Student: The target is a DUF968 domain-containing protein from Pseudomonadota: MTRPWDYVVNVKQYKNKVASLGCLICRRPPELHHPRFVAGASQRASDWMVIPLCPEHHRTGGHGVALHAGQTTFERIYGTEADLLAQTISEVMQL

The starting antibody Fv, numbered sequentially along each chain, is: VH: EVQLVESGGGVVQPGRSLRLSCAASGFTFSDYRMHWVRQAPGKGLEWVAVILLSELGKYYADSVKGRFTISRDNSKSTLYLQMNNLRAEDTAVYYCARETGYRPSPGSGPTNYLDYWGQGTLVTVSS VL: QSVLTQPPSVSAAPGQKVTISCSGSSSNIGSNGVSWYQQLPGTAPKLLIYDNSKRPSGIPDRFSGSKSGTSATLGITGLQTGDEADYYCGTGEKGSKGYVFGGGTKLTVL

Modelled complex:
């Protein structure tokens, strides 16, 4: 890089980089999931806090496959939302 | 039938450039991370670079960083490797390979494997 | 030196069993699924084992894989002369630094 300010990242650009990673489980094209561990019942995670999961691993897979079909079981198998968010950030920062 | 076909190899002098292409067919190219892997004559496999699902994600081996650029054109189902400032140690057969992941076993973490490879294209860098 | 360490060569007689080891670290083998590749003389590599122990369609069950901690093992039973090849382990790196290979193992069937 020639100068720090030549590298401009906004939330849209960041989300596009996250999507380019693919699903963290299977690397297929992802949806962006907002983790629930940082939000209370009336709050949601920042748009900067997104995890890339394909539709199957995010919502349409069954119990033990999709996050939305059983978060405790999903997290036991694939890692916690915090672990997956940390992995996402690490992979983007290595770009 | 998944196919990957590399082209663009040849003999060049040190300091020159080459651009390799890999034509993909038989699958939805834009759904897959794609790699370049090279093999110097009589040596093992050396990973070179990966491009993620779009131009926004690229990683390189330290040995080529700053000299090589991986790119893709999803509309043409084609992977590229622009190789600048070539050195004798870049002499190798260059393979393109497709990365896929199946659902990992419980507790295994993500699996990354190269399920289809092209035939390779030879790059020789010599005076 | 390769990030993943394999023996340079192994050998055994036809019909026998051989194992090929691959030693790595917590940031690669310890965190990611391991794949094995077979490269027959004069050909491109071919996926042999993925996700530590699974076989793609068309790979006979005499090829097996396992992982323990930061090490992985390829097992081949009922050795045939056609198994003479170079064998490579491969895995991702934690934090998506791309992919790494072992140095390769030449299998000779005596």
């Amino acid at each position: 890089m020639t100068r720090p300010w030549d590298y401009v990242v906004n939330v849209k650009q960041y989300k596009n980089k996250v999507a380019s990673l693919g699903c963290l489980i299977c690397r297929r094209p992802p949806e962006l999931h907002h983790p629930r561990f940082v939000a209370g019942a009336s709050q949601r995670a920042s748009d900067w806090m997104v995890i890339p999961l394909c539709p199957e691993h995010h919502r349409t897979g069954g119990h033990g496959v999709a996050l939305h079909a059983g978060q405790t079981t999903f997290e036991r198998i694939y890692g916690t939302e915090a672990d997956l968010l940390a992995q996402t950030i690490s992979e983007v920062m290595q770009l | 039938e998944v196919q990957l076909v590399e082209s663009g190899g040849g003999v060049v002098q040190p300091g020159r450039s080459l651009r390799l292409s890999c034509a993909a067919s038989g699958f939805t190219f834009s759904d897959y991370r794609m790699h370049w892997v090279r093999q110097a004559p009589g040596k093992g496999l050396e990973w070179v670079a990966v491009i993620l699902l779009s131009e926004l994600g690229k990683y390189y081996a330290d040995s080529v960083k700053g000299r090589f650029t991986i790119s893709r054109d999803n509309s043409k189902s084609t992977l590229y490797l622009q190789m600048n400032n070539l050195r004798a140690e870049d002499t190798a057969v260059y393979y393109c390979a497709r990365e896929t992941g199946y659902r990992p076993s419980p507790g295994s973490g993500p699996t990354n494997y190269l399920d289809y490879w092209g035939q390779g294209t030879l790059v020789t860098v010599s005076s | 030196q390769s990030v993943l360490t394999q023996p340079p060569s192994v050998s055994a007689a036809p019909g026998q069993k051989v194992t090929i080891s691959c030693s790595g670290s917590s940031s690669n083998i310890g965190s990611n699924g391991v794949s094995w590749y077979q490269q027959l003389p004069g050909t491109a590599p071919k996926l042999l084992i993925y996700d530590n122990s699974k076989r793609p369609s068309g790979i006979p069950d005499r090829f097996s894989g396992s992982k323990s901690g930061t090490s992985a093992t390829l097992g081949i039973t009922g050795l045939q002369t056609g198994d003479e090849a170079d064998y490579y382990c491969g895995t991702g790196e934690k934090g998506s630094k791309g992919y790494v290979f072992g140095g390769g193992t030449k299998l000779t069937v005596l």

Tutor: Every structure and binding outcome here is a prediction, with nothing measured.

Student: What does heavy-chain p.Pro110Leu do?

Tutor: Pro110, in CDR-H3, grazes target Leu24 and Gln87. Predicted affinity is essentially unchanged, so the starting design remains the incumbent. Leucine only brushes target Leu24 and Arg27, and heavy-chain Tyr59 loses its hydrogen bond to the target's Glu91 backbone. The leucine probably buries too little surface to help.

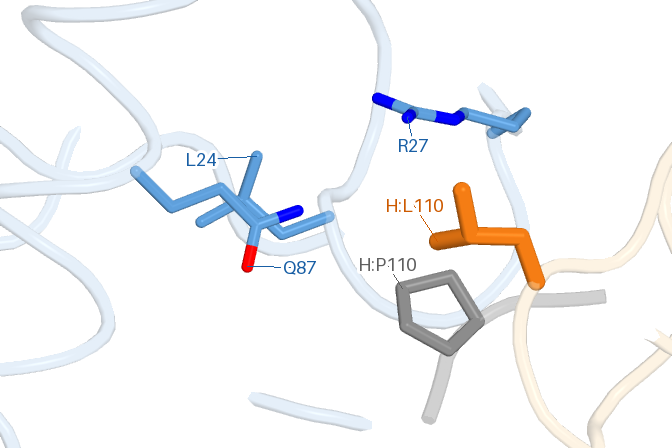
Heavy-chain p.Pro110Leu, with the old side chain gray, the new one orange, and target Leu24, Arg27 and Gln87 blue. Dashes in these pictures mark polar contacts in a single prediction; the text counts only contacts that most of the models share.

Student: What about heavy-chain p.Arg33His + p.Pro110Lys?

Tutor: Arg33, in CDR-H1, lies against target Arg27 despite their shared positive charge, while Pro110 has only those faint contacts. The pair is inferior by the score and is dropped. No reliable pose emerges, so contacts cannot explain the result, and neither substitution can be blamed alone.

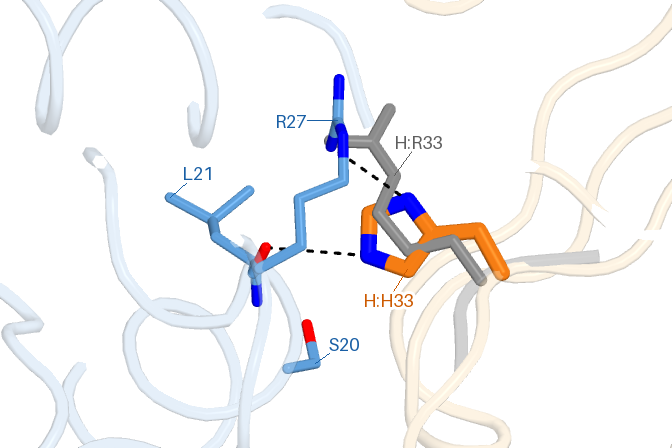
Heavy-chain p.Arg33His with target Ser20, Leu21 and Arg27.

Student: And heavy-chain p.Leu56Phe + p.Asn112Ser?

Tutor: Leu56, in CDR-H2, rests on the target's helical Asn16 and Lys17, and Asn112, in CDR-H3, just reaches target Arg27. This variant comes out ahead in the prediction and becomes the incumbent. Phe56 keeps the packing and adds a hydrogen bond from its backbone to Lys17. Ser112 hydrogen-bonds to Arg27, which also gains a salt bridge with heavy-chain Glu99. Better polar pairing may explain the gain, but the credit cannot be divided.

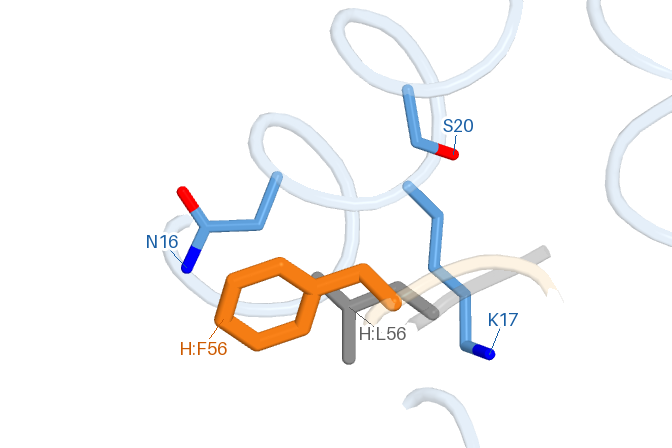
Heavy-chain p.Leu56Phe with target Asn16, Lys17 and Ser20.

Student: How does heavy-chain p.Ser54Asn fare?

Tutor: Ser54, in CDR-H2, makes only glancing contact with target Ser20. The substitution is predicted to boost binding and is kept. Asn54 settles against Ser20 and hydrogen-bonds to the target's Asn16 backbone, although light-chain Lys97 slips off target Glu91. The longer amide side chain probably reaches a backbone partner that serine cannot.

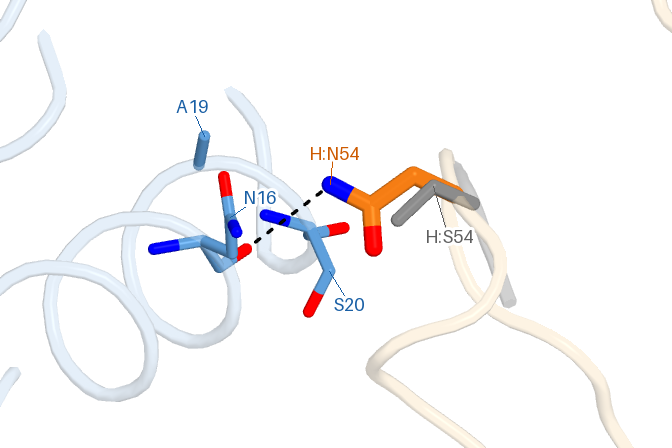
Heavy-chain p.Ser54Asn with target Asn16, Ala19 and Ser20.

Student: What happens with heavy-chain p.Asn54Arg + p.Tyr102Thr?

Tutor: Asn54 has the contacts just described, and Tyr102, in CDR-H3, skims target Ile25 and Cys26. Predicted affinity decreases sharply, so the incumbent stays. Arg54 still meets target Ser20 and bonds to Asn16, but no longer to its backbone. Thr102 forms a backbone-to-backbone hydrogen bond with Ile25, while heavy-chain Phe56 loses its packing against target Lys17. The long arginine may unsettle CDR-H2, though removing the tyrosine could also matter.

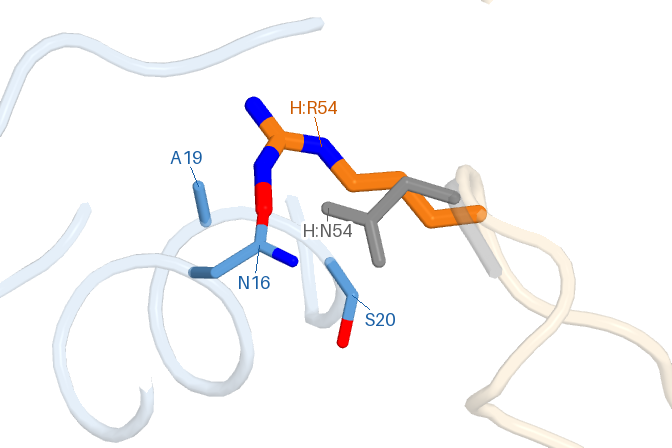
Heavy-chain p.Asn54Arg with target Asn16, Ala19 and Ser20.

Student: And heavy-chain p.Asp31Ser + p.Glu99Arg?

Tutor: Asp31, in CDR-H1, leans on target Pro29, and Glu99, in CDR-H3, only lightly contacts target Arg27 in this incumbent. The variant comes out behind in the prediction and is set aside. Ser31 lies against target Arg28, and Arg99 finds no lasting partner. Light-chain Lys97 gains a hydrogen bond to the target's Glu91 backbone, but heavy-chain Arg33 comes off Arg27. Another positive charge near Arg27 is a plausible cause, though the pairing leaves that uncertain.

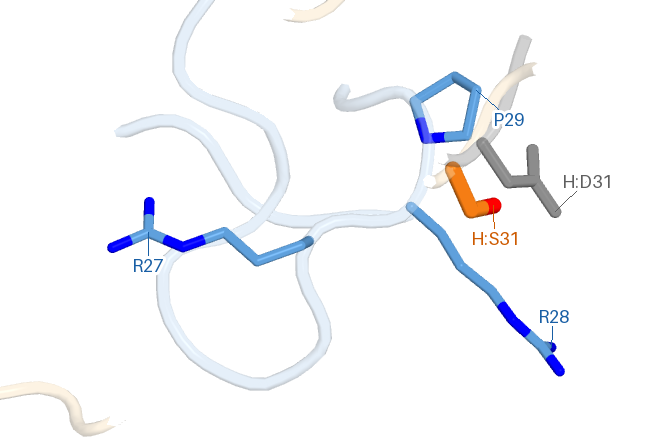
Heavy-chain p.Asp31Ser with target Arg27, Arg28 and Pro29.

Student: What does heavy-chain p.Leu52Arg do?

Tutor: Leu52, in CDR-H2, nestles against Ser20 and Leu21 on a target helix. Arginine is predicted to diminish binding greatly and is not kept. The pose is too uncertain to read, but a long, charged side chain plausibly suits this largely nonpolar contact poorly.

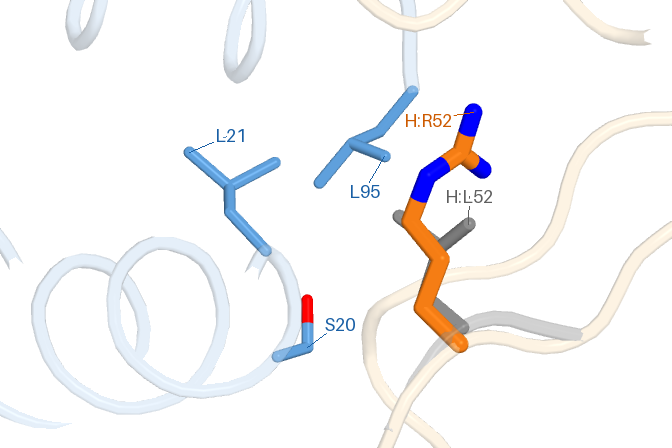
Heavy-chain p.Leu52Arg with target Ser20, Leu21 and Leu95.

Student: How about light-chain p.Ser96Thr?

Tutor: Ser96, in CDR-L3, brushes target Glu91 and Gln94. The variant is about level by the score, so the incumbent stands. Threonine makes no consistent target contact, which suggests that its extra methyl group has nothing to rest on.

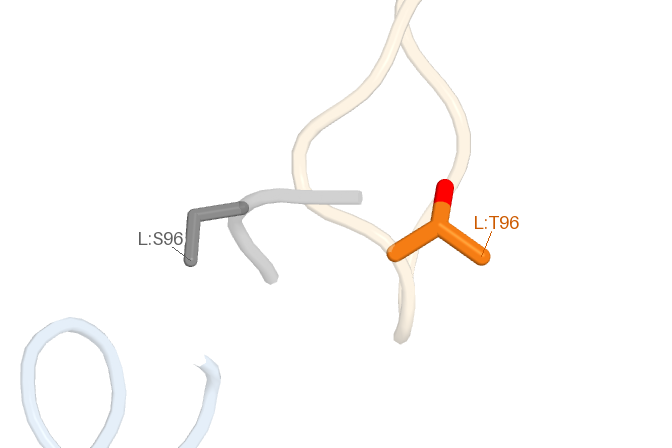
Light-chain p.Ser96Thr, with the old binder laid onto the new pose and no target residue close enough to draw.

Student: And heavy-chain p.Asn54Leu?

Tutor: Asn54 bonds to the target's Asn16 backbone and sits against Ser20. Leucine comes out far behind in the prediction and is discarded. There is no dependable pose to inspect. Leucine is similar in size but its side chain cannot hydrogen-bond, so the missing amide is the likely cause.

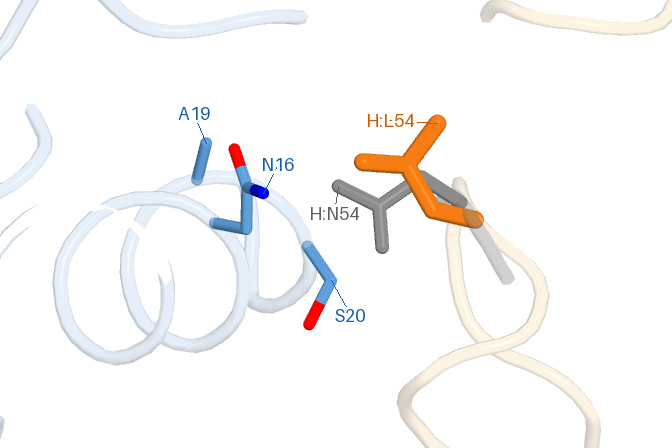
Heavy-chain p.Asn54Leu with target Asn16, Ala19 and Ser20.

Student: What happens with light-chain p.Lys97Tyr?

Tutor: Lys97, in CDR-L3, now only grazes target Gln94. Predicted affinity increases, making this the incumbent. Tyr97 lies across target Glu91, Gln94 and Leu95 and hydrogen-bonds to the Glu91 backbone. A broad ring with a polar tip probably covers this helix end better than a flexible lysine does.

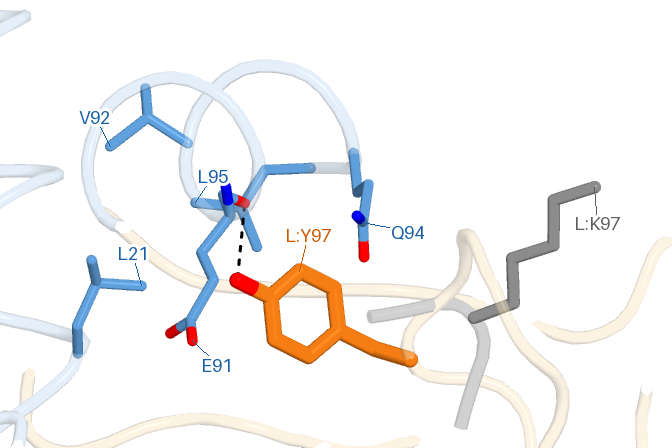
Light-chain p.Lys97Tyr with target Leu21, Glu91, Val92, Gln94 and Leu95.

Student: How does heavy-chain p.Arg33Trp fare?

Tutor: Here Arg33 hydrogen-bonds to the target's Leu21 backbone while pressing against the like-charged Arg27. Tryptophan is superior by the score and is carried forward. It preserves that bond and packs against both Leu21 and Arg27. Heavy-chain Arg103 also gains packing with target Leu24 and a bond to its backbone, though it now sits near Arg27 itself. The indole probably helps by removing a repulsive charge and adding surface while still donating a hydrogen bond. The earlier histidine came with another substitution, so it says little about ring size.

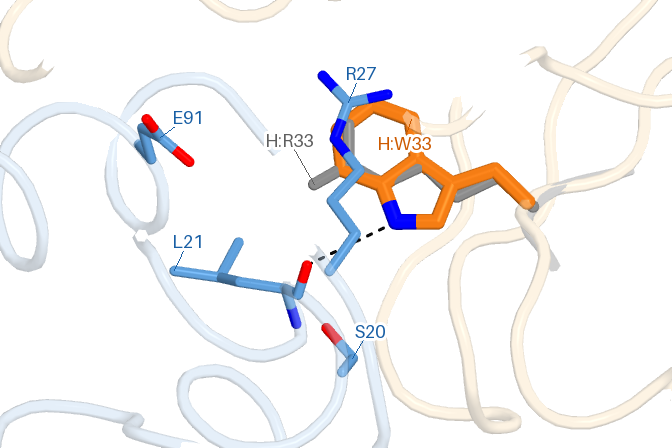
Heavy-chain p.Arg33Trp with target Ser20, Leu21, Arg27 and Glu91.

Student: What about heavy-chain p.Asn54Asp?

Tutor: Asn54 still engages target Ser20 and the Asn16 backbone. Predicted affinity decreases steeply, and asparagine stays. No trustworthy pose is available, but aspartate has nearly the same shape and cannot donate a side-chain hydrogen bond to a backbone carbonyl. Together with the other variants here, this suggests a need for a neutral donor of the proper length.

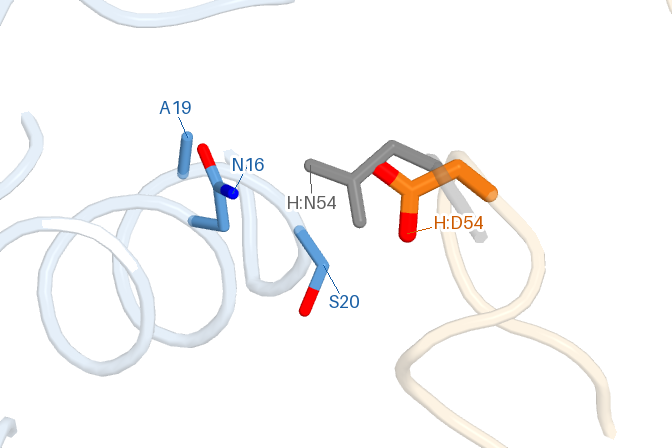
Heavy-chain p.Asn54Asp with target Asn16, Ala19 and Ser20.

Student: And heavy-chain p.Leu52Arg + light-chain p.Gly95Pro?

Tutor: Leu52 now contacts target Ser20, Leu21 and Leu95, while Gly95, in CDR-L3, skims target Gln94. The pair is far inferior by the score and is dropped. Arg52 keeps the same neighbours and Pro95 rests on Gln94. Heavy-chain Arg103 moves away from target Arg27 and bonds backbone to backbone with target Ile25. However, light-chain Tyr97 loses its bond to target Glu91 and its packing against Leu95. Arginine is the likelier culprit, having fared badly alone, but proline may also distort the loop carrying Tyr97.

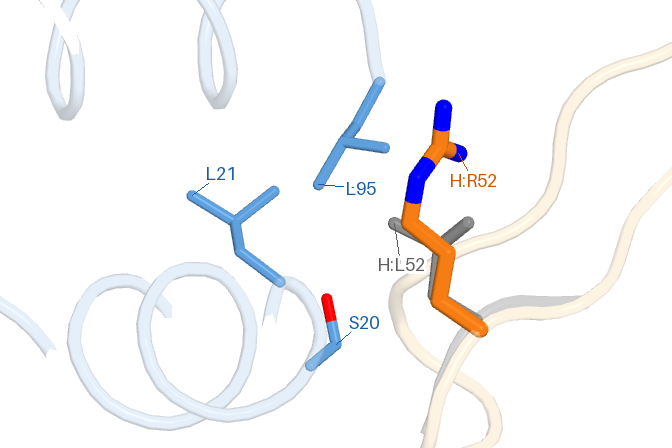
Heavy-chain p.Leu52Arg with target Ser20, Leu21 and Leu95.

Student: What does light-chain p.Tyr97Gly do?

Tutor: Tyr97 covers target Glu91, Gln94 and Leu95 and bonds to the Glu91 backbone. Glycine is predicted to diminish binding severely, so tyrosine remains. Gly97 has no stable hold on the target. Heavy-chain Leu52 loses target Leu95, and heavy-chain Thr111 loses its backbone bond to target Arg27. Heavy-chain Tyr59 and Ser112 pick up contacts with target Gln94 and Arg27, respectively, but apparently cannot replace the ring.

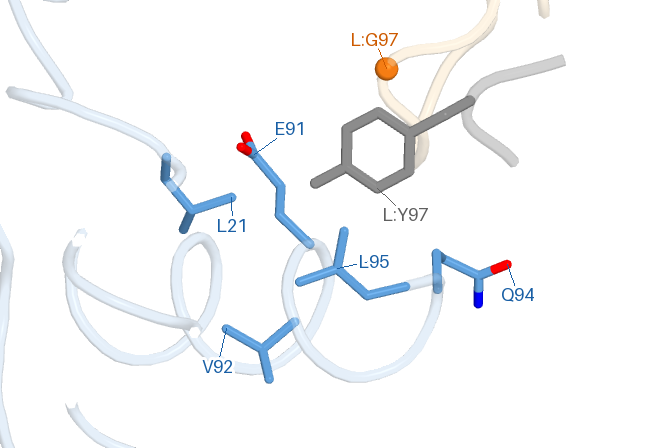
Light-chain p.Tyr97Gly with target Leu21, Glu91, Val92, Gln94 and Leu95.

Student: How about heavy-chain p.Leu53Val?

Tutor: Leu53, in CDR-H2, shares a backbone-to-backbone hydrogen bond with target Ser20 and fits against Ser20, Gly22 and Pro29. Valine comes out behind in the prediction and is not adopted. It keeps these contacts except Pro29. Heavy-chain Asn54 and Thr111 lose their respective bonds to target Asn16 and Arg27, and heavy-chain Arg103 loses its packing with target Leu24. Valine seems too short to span the target's helix and loop, which may loosen nearby contacts.

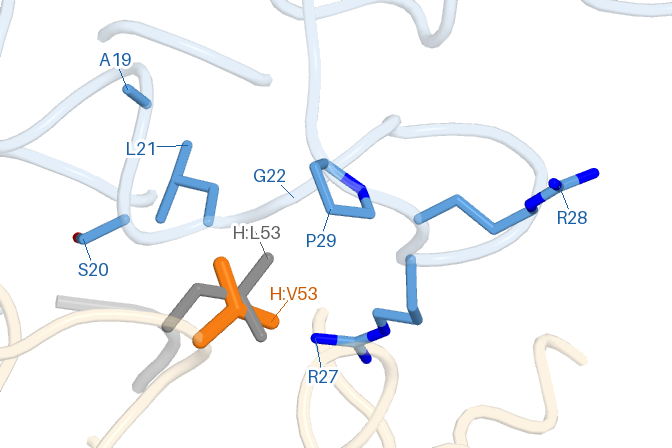
Heavy-chain p.Leu53Val with target residues including Ser20, Gly22 and Pro29.

Student: Which design is best overall?

Tutor: The one with heavy-chain p.Arg33Trp + p.Ser54Asn + p.Leu56Phe + p.Asn112Ser and light-chain p.Lys97Tyr. It comes out far ahead of the start in the prediction, with a confidently modelled interface.

Its sequence is: VH: EVQLVESGGGVVQPGRSLRLSCAASGFTFSDYWMHWVRQAPGKGLEWVAVILLNEFGKYYADSVKGRFTISRDNSKSTLYLQMNNLRAEDTAVYYCARETGYRPSPGSGPTSYLDYWGQGTLVTVSS VL: QSVLTQPPSVSAAPGQKVTISCSGSSSNIGSNGVSWYQQLPGTAPKLLIYDNSKRPSGIPDRFSGSKSGTSATLGITGLQTGDEADYYCGTGEKGSYGYVFGGGTKLTVL

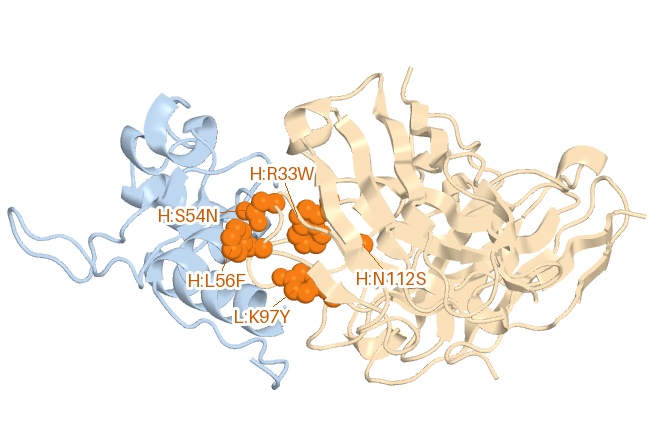
The whole final complex, with the target pale blue, the binder pale orange, and side chains that differ from the start as orange spheres.

Student: So what does this target want from a binder?

Tutor: The predictions favor a close fit of CDR-H2 along the target helix from Asn16 to Leu21. On the heavy chain, that means a nonpolar leucine at 52, leucine's reach at 53 and a neutral amide at 54. Heavy-chain Phe56 and Ser112 are supported only as a pair.

Beside target Leu21 and Arg27, they favor a large, neutral aromatic donor, heavy-chain Trp33, with heavy-chain Glu99 offering Arg27 an opposite charge. Over target Glu91, Gln94 and Leu95, they favor the ring and hydrogen bond of light-chain Tyr97. The recurring pattern is a residue that both packs against the target and bonds to its backbone.

They disfavor arginine at heavy-chain 52, the shorter valine at 53, leucine or aspartate at 54, and removing the ring at light-chain 97. Arginine at heavy-chain 54 or 99 also looks worth avoiding, though that evidence comes only from paired substitutions.